Side-chain replacements in a minibinder against PaaJ

The target is the bacterial phenylacetate-CoA oxygenase subunit PaaJ.

Target sequence: MTKEAIYSILEAVTDPEIPVITIAELGILRDVAIDEAQQTITVYITPTYNGCPATDVIAHTVRKTLEDAGYDKVKVVSLIDPAWTTDWITAEGRQKLLEYGIAPPAESTTDASFLSGKSPVVHCPQCGSDQTELVSRFGSTPCKALYKCNTCHEPFDYFKCH

Starting binder: MKFHLTAYNADTGELIAETNADIKSPGRDEDFLKMRALNRFHRRLVVLGLLPPNVIMSVRAGGKPADIYRVVWTEDKGYKFTRLN

The structures and binding effects described here may be plausible, but all are computed and none is measured.

Round 1 makes three replacements in the starting binder, the first parent: p.Arg28Val, p.Asn39Tyr and p.His42Tyr. Arg28, in a loop, forms salt bridges with target Glu92 and Glu99 and lies against Lys96. On helix 1, Asn39 hydrogen-bonds to target Tyr100 and His42 touches target Ser140. The variant ranks lower and has no reliable modelled pose. Losing the salt bridges is a plausible cause, though the three effects cannot be separated.

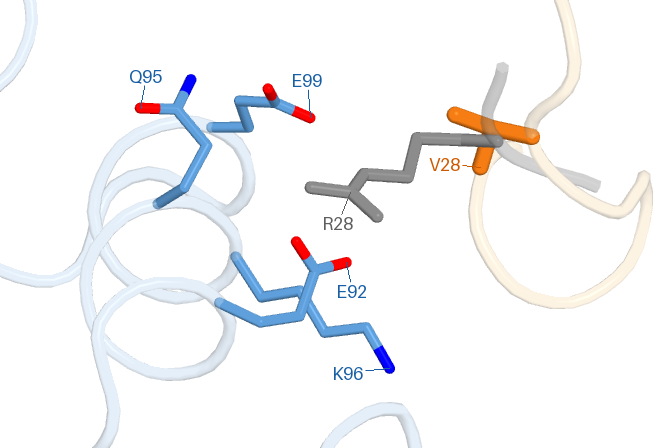
Binder p.Arg28Val, overlaid on the parent's pose near Glu92, Lys96 and Glu99, with the old side chain gray, the new one orange and target residues blue. Each close-up shows one of several predicted models, with close polar atoms joined by dashes; some don't hold up in repeat predictions, and the text doesn't count them.

Round 2 tries p.Phe32Leu, p.Arg40Lys and p.Arg44His, all on helix 1. Phe32 sits against target Val20, Lys96, Glu99 and Tyr100. Arg40 touches target Glu154, while Arg44 pairs with that acid and rests on Pro155. Predicted affinity decreases, and the binder cannot be placed with confidence. Leucine may fill the ring's space poorly, but either other replacement could contribute.

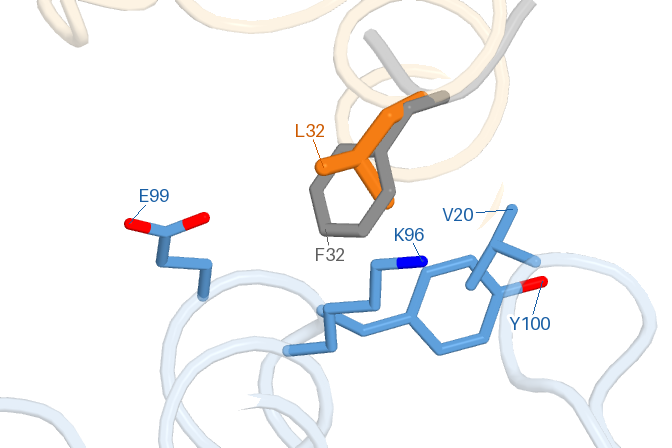
Binder p.Phe32Leu with target Val20, Lys96, Glu99 and Tyr100.

Round 3 combines p.Arg36Lys and p.Arg43Tyr on the same helix. Arg36 hydrogen-bonds to the backbone of target Glu99 and leans on Tyr100. Arg43 bonds to the backbone of target Tyr100 and Gly101, lies along Leu146, Pro155 and Phe156, and forms a salt bridge with Asp157. This design ranks lower, with its pose uncertain. Lysine preserves a flexible positive side chain, whereas tyrosine lacks arginine's charge and array of hydrogen-bond donors, so position 43 is the likelier cause.

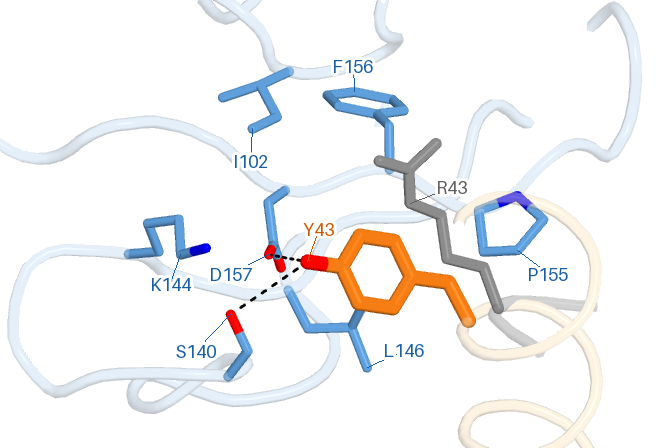
Binder p.Arg43Tyr with target Leu146, Pro155, Phe156 and Asp157.

Round 4 tests p.Asp31Phe alone, at a helix 1 position with no consistent target contact. Predicted affinity increases, and the variant becomes the parent. The new ring lies against target Pro19 and Val20, probably helping by covering a nonpolar loop surface that suits a carboxylate poorly.

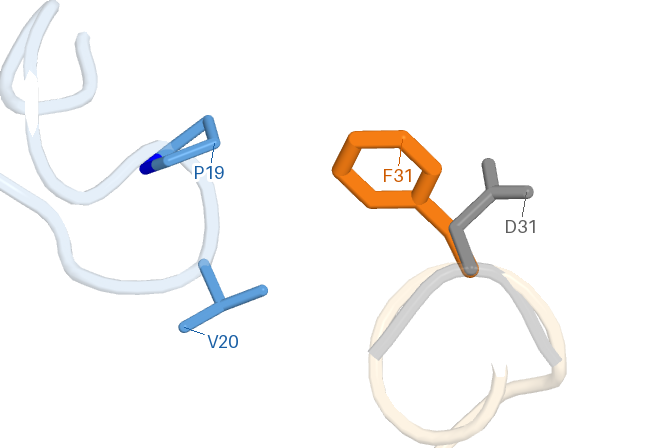
Binder p.Asp31Phe with target Pro19 and Val20.

Round 5 pairs p.Phe32His with p.Arg40Lys, altering the ring between target Val20 and Tyr100 and the arginine beside target Glu154. The result ranks far lower and yields no dependable pose. Histidine is smaller and more polar than phenylalanine, which may suit this site badly. However, p.Arg40Lys is also present in round 2 and cannot be cleared.

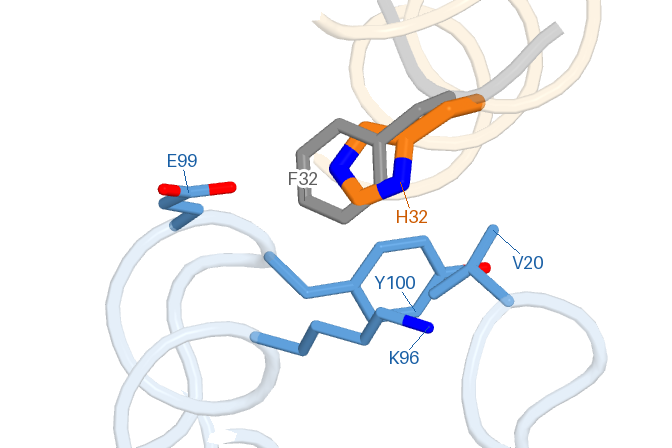
Binder p.Phe32His with target Val20, Lys96, Glu99 and Tyr100.

Round 6 introduces p.Arg44His and p.Lys77Gln. Arg44 contacts target Glu154 and Pro155, and Lys77, on strand 5, only grazes the target loop from Gly139 to Pro142. The pair ranks higher and is carried forward. His44 stays on Pro155 without the salt bridge, and binder Arg40 now pairs with Glu154 instead. Gln77 settles against target Pro142, and binder Trp73 engages target Phe138. A closer fit along this loop may explain the gain, though neither replacement is isolated.

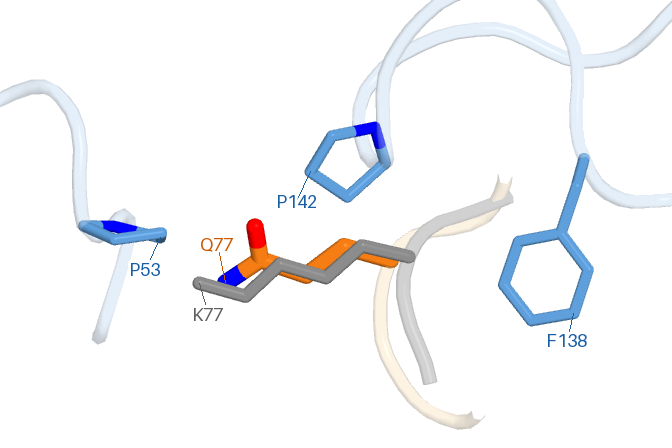
Binder p.Lys77Gln with target Phe138 and Pro142.

Round 7 brings p.Met35Asn and p.Arg36Lys. On helix 1, Met35 touches target Val20 and Tyr100, and Arg36 holds the backbone of target Glu99. Predicted affinity increases, making this the new parent. Both new residues keep the old contacts, while binder Ser25 loses a hydrogen bond to Glu99, so the contacts do not explain the gain. Lysine is evidently tolerated at 36, which strengthens the suspicion of p.Arg43Tyr in round 3.

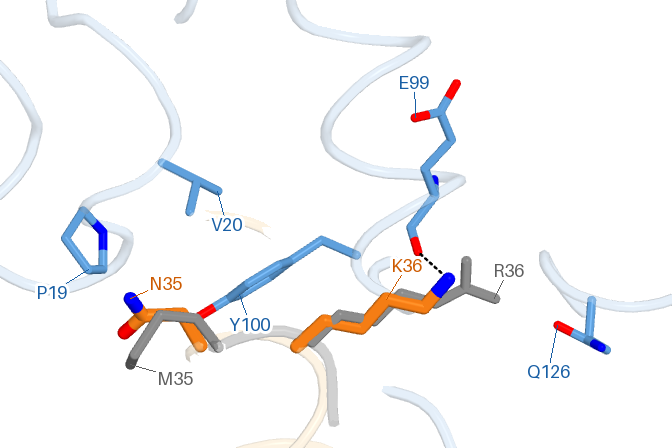
Binder p.Arg36Lys and p.Met35Asn with target Val20, Glu99 and Tyr100.

Round 8 applies p.Asn39Met, p.His42Phe and p.Pro53Asp. Asn39 hydrogen-bonds to target Tyr100, while His42 and the loop residue Pro53 have no stable target contact in this parent. The variant ranks higher, and all three replacements are kept. Met39 rests on Tyr100 without the hydrogen bond, Phe42 covers target Gly139 and Ser140, and Asp53 stays out of the interface. Binder Val47 loses contact with target Leu146. Added nonpolar packing may outweigh these losses, but the credit belongs to the set.

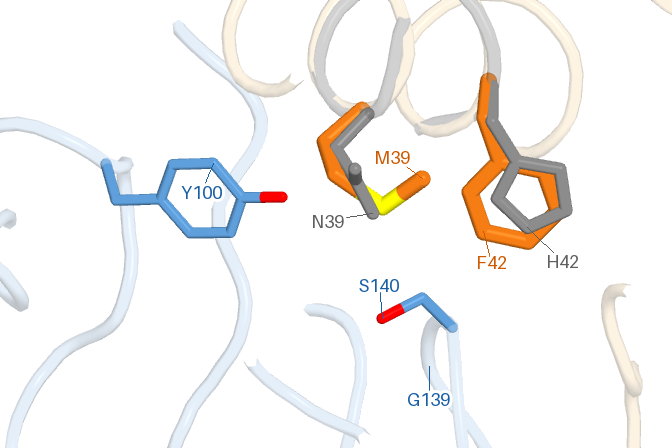
Binder p.Asn39Met and p.His42Phe with target Tyr100, Gly139 and Ser140.

Round 9 makes p.Arg40Val and p.Arg43Tyr, replacing the partners of target Glu154 and Asp157. Predicted affinity decreases sharply, and no convincing pose emerges. Both salt bridges become impossible, so this acidic stretch probably needs positive charge opposite it. Both variants with Tyr43 rank lower, although each carries another replacement.

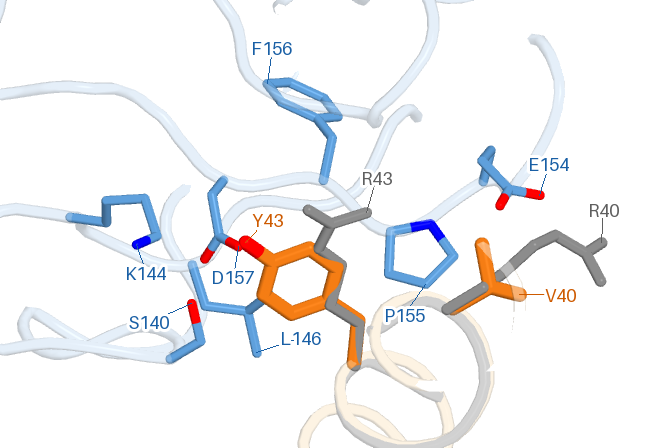
Binder p.Arg43Tyr and p.Arg40Val, overlaid on the parent's pose near target Glu154, Pro155 and Asp157.

Round 10 changes two loop residues through p.Ser25Leu and p.Gly62Glu. Ser25 brushes target Glu99, and Gly62 has no regular contact. The ranking is essentially unchanged, so the parent stays. Leu25 reaches Glu99 and Glu62 finds no partner, while binder Phe42 and Val47 lose contact with target Gly139 and Pro155, respectively. The small gain and losses may cancel.

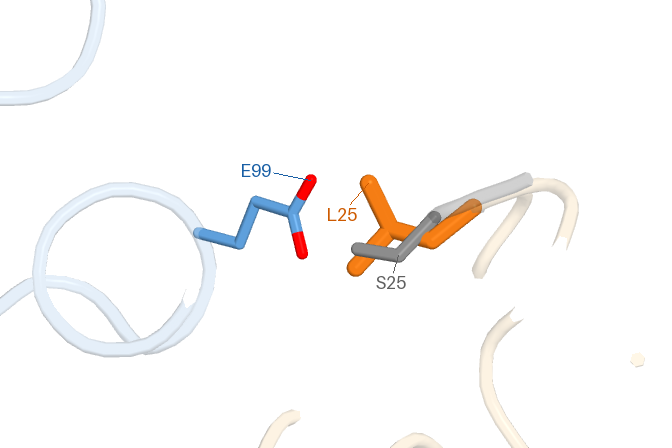
Binder p.Ser25Leu with target Glu99.

Round 11 tries p.Val46Asn and p.Val47Ala on helix 1. Val46 meets target Leu146, and Val47 meets target Val135 and Pro155. This variant ranks lower. Asn46 still touches Leu146, but Ala47 hardly reaches the target, and binder Phe42 slips off target Gly139. A polar amide and a lone methyl probably cover these nonpolar strand residues poorly. New contacts from binder His44 to target Glu154 and binder Arg43 to target Asp157 do not compensate.

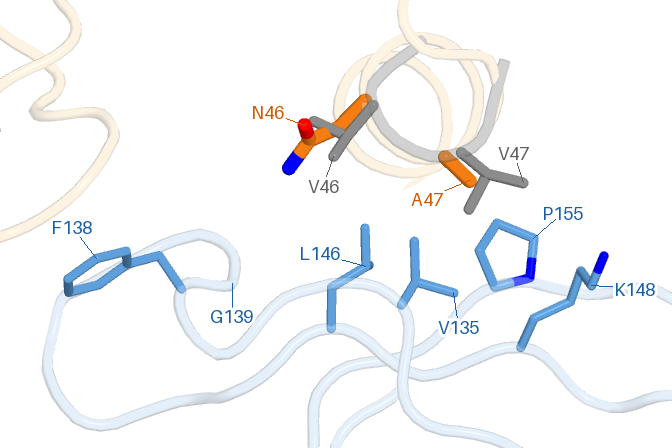
Binder p.Val47Ala and p.Val46Asn with target Val135, Leu146 and Pro155.

Round 12 combines p.Phe32Lys, p.Phe42Trp and p.Glu75Thr. Phe32 occupies the site by target Val20 and Tyr100, Phe42 covers target Gly139 and Ser140, and the loop residue Glu75 skims target Arg137 and Phe138. There is a large decrease in predicted affinity, with no trustworthy pose. Lysine would put a charge into a partly nonpolar site beside target Lys96, and tryptophan may be too bulky at 42. Their shares are unknown.

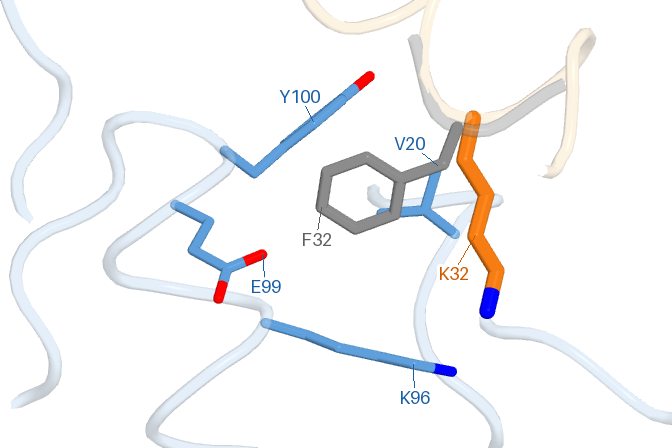
Binder p.Phe32Lys, overlaid on the parent's pose near target Val20, Lys96 and Tyr100.

Round 13 revisits two of those positions with p.Phe42Tyr and p.Glu75Pro, opposite the target loop from Arg137 to Ser140. Predicted affinity holds about level, and neither is kept. Tyr42 touches Ser140 but not Gly139, and Pro75 only grazes Phe138. This edge appears to accept an added hydroxyl, making Tyr42 a less likely cause of the round 1 result.

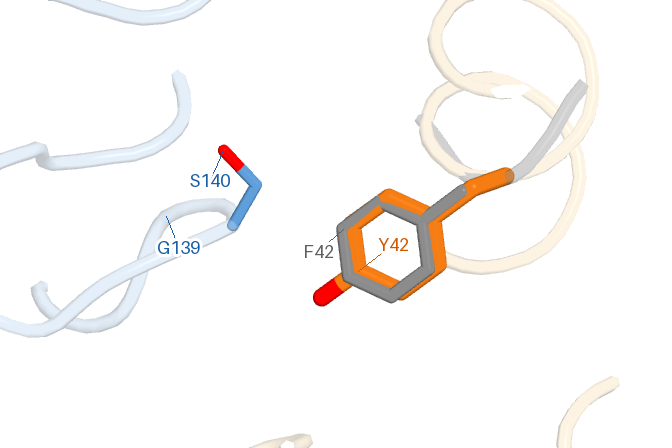
Binder p.Phe42Tyr with target Gly139 and Ser140.

Round 14 tests p.His44Arg with p.Leu51Met. His44 rests on target Pro155, and Leu51 lies in a loop without steady contact. The variant ranks about even with the parent, which stands. Arg44 regains the salt bridge to target Glu154 as binder Arg40 loses it, suggesting that the two arginines substitute for each other. Met51 makes no contact, binder Val47 gains target Leu146, and binder Phe42 loses target Gly139.

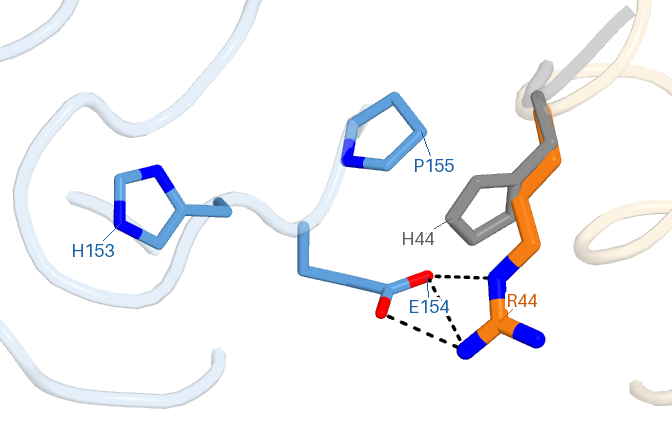
Binder p.His44Arg with target Glu154 and Pro155.

Round 15 makes p.Asn20Asp on binder strand 2, where the asparagine has no lasting target contact. The ranking hardly moves, and the replacement is dropped. Aspartate also stays clear of the target, presumably too distant for its charge to matter.

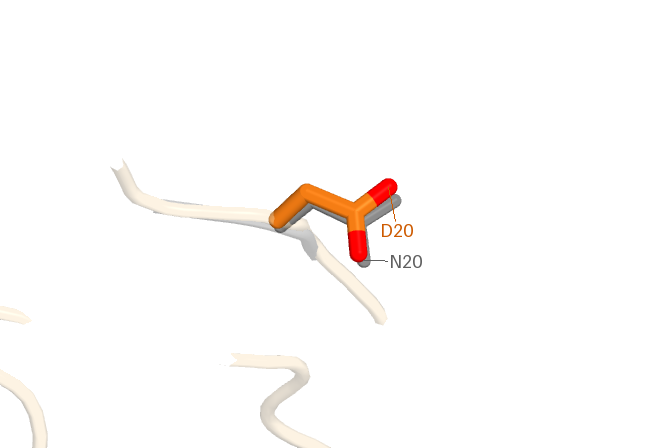
Binder p.Asn20Asp, with no target residue near enough to draw.

Round 16 tests p.Arg28Leu alone, at the residue that bridges target Glu92 and Glu99. Predicted affinity decreases steeply. Leu28 loses both salt bridges and the contact with target Lys96, merely brushing target Pro19, and binder Phe42 leaves target Gly139. As in round 1, a nonpolar side chain cannot pair with the acids. Arginine appears to be an anchor here despite the like charge of nearby Lys96.

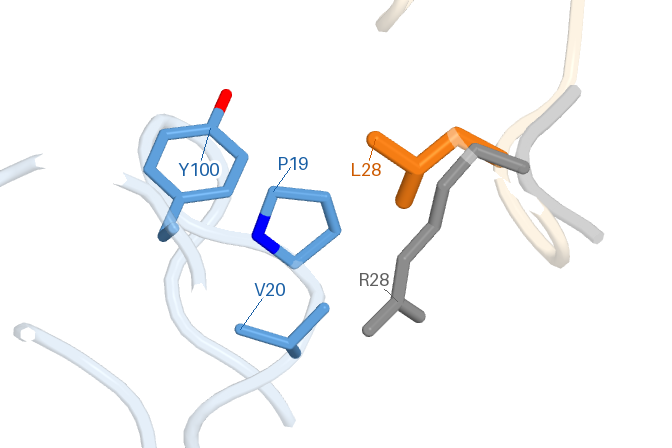
Binder p.Arg28Leu, with the parent overlaid on the variant's pose, near target Pro19, Val20 and Tyr100.

Round 17 pairs p.Phe32Tyr with p.Gly78Ala. Phe32 contacts target Val20, Lys96, Glu99 and Tyr100, and Gly78, on strand 5, is only loosely near target Phe138. The design ranks lower. Tyr32 loses Glu99 but hydrogen-bonds to the backbone of Lys96 and Tyr100, and Ala78 reaches target Thr141 and Pro142. Binder Arg43 and Gln77 add packing against target Asp157 and Phe138, respectively. These contacts do not explain the decline, though burying a hydroxyl or replacing a flexible glycine may carry a cost.

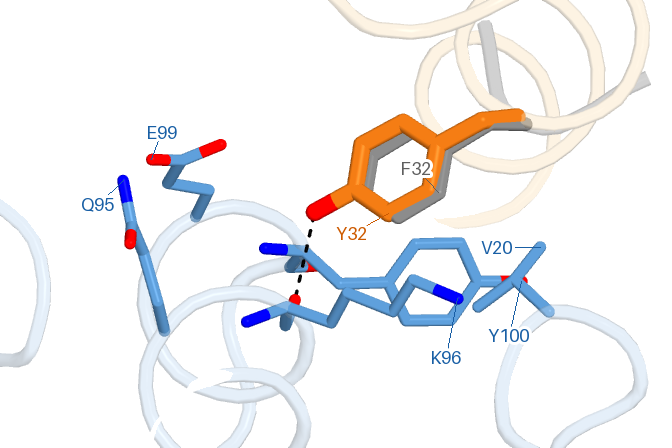
Binder p.Phe32Tyr with target Val20, Lys96, Glu99 and Tyr100.

The best design is the round 8 variant, which ranks far higher than the start and has a confidently predicted interface. It carries p.Asp31Phe, p.Met35Asn, p.Arg36Lys, p.Asn39Met, p.His42Phe, p.Arg44His, p.Pro53Asp and p.Lys77Gln.

Final binder: MKFHLTAYNADTGELIAETNADIKSPGRDEFFLKNKALMRFFRHLVVLGLLPDNVIMSVRAGGKPADIYRVVWTEDQGYKFTRLN

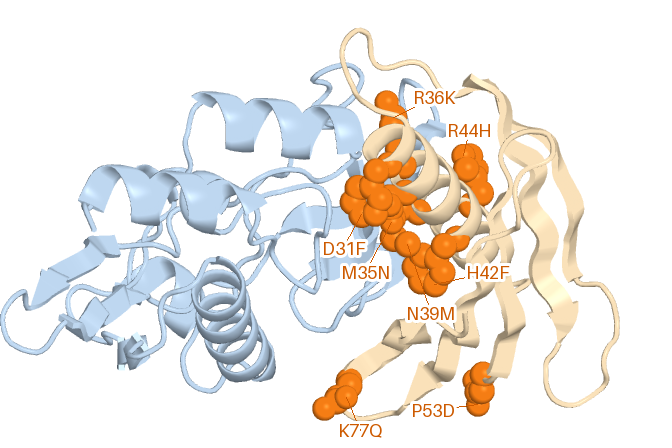
The final complex, with the target pale blue, the binder pale orange and side chains that differ from the start as orange spheres.

Against PaaJ, the predictions favor positive anchors combined with close nonpolar packing. The clearest evidence, from single replacements, supports binder Arg28 opposite target Glu92 and Glu99, and binder Phe31 over target Pro19 and Val20. Combined replacements support binder Arg43 between the target's Tyr100–Gly101 backbone and Asp157, binder Phe32 beside target Val20 and Tyr100, and valines at binder 46 and 47 over target Val135, Leu146 and Pro155. Target Glu154 seems satisfied by an arginine from either binder 40 or 44.

Around that core, the favored binder places Asn35, Lys36 and Met39 against target Tyr100, and lines the target's Phe138–Pro142 loop with Phe42, Trp73, Gln77 and Phe81. Tyrosine also appears acceptable at 42. The predictions argue against neutralizing binder Arg28 or Arg43, replacing Phe32, or making the valine pair smaller or more polar, and they show no benefit from extra polar contacts as such.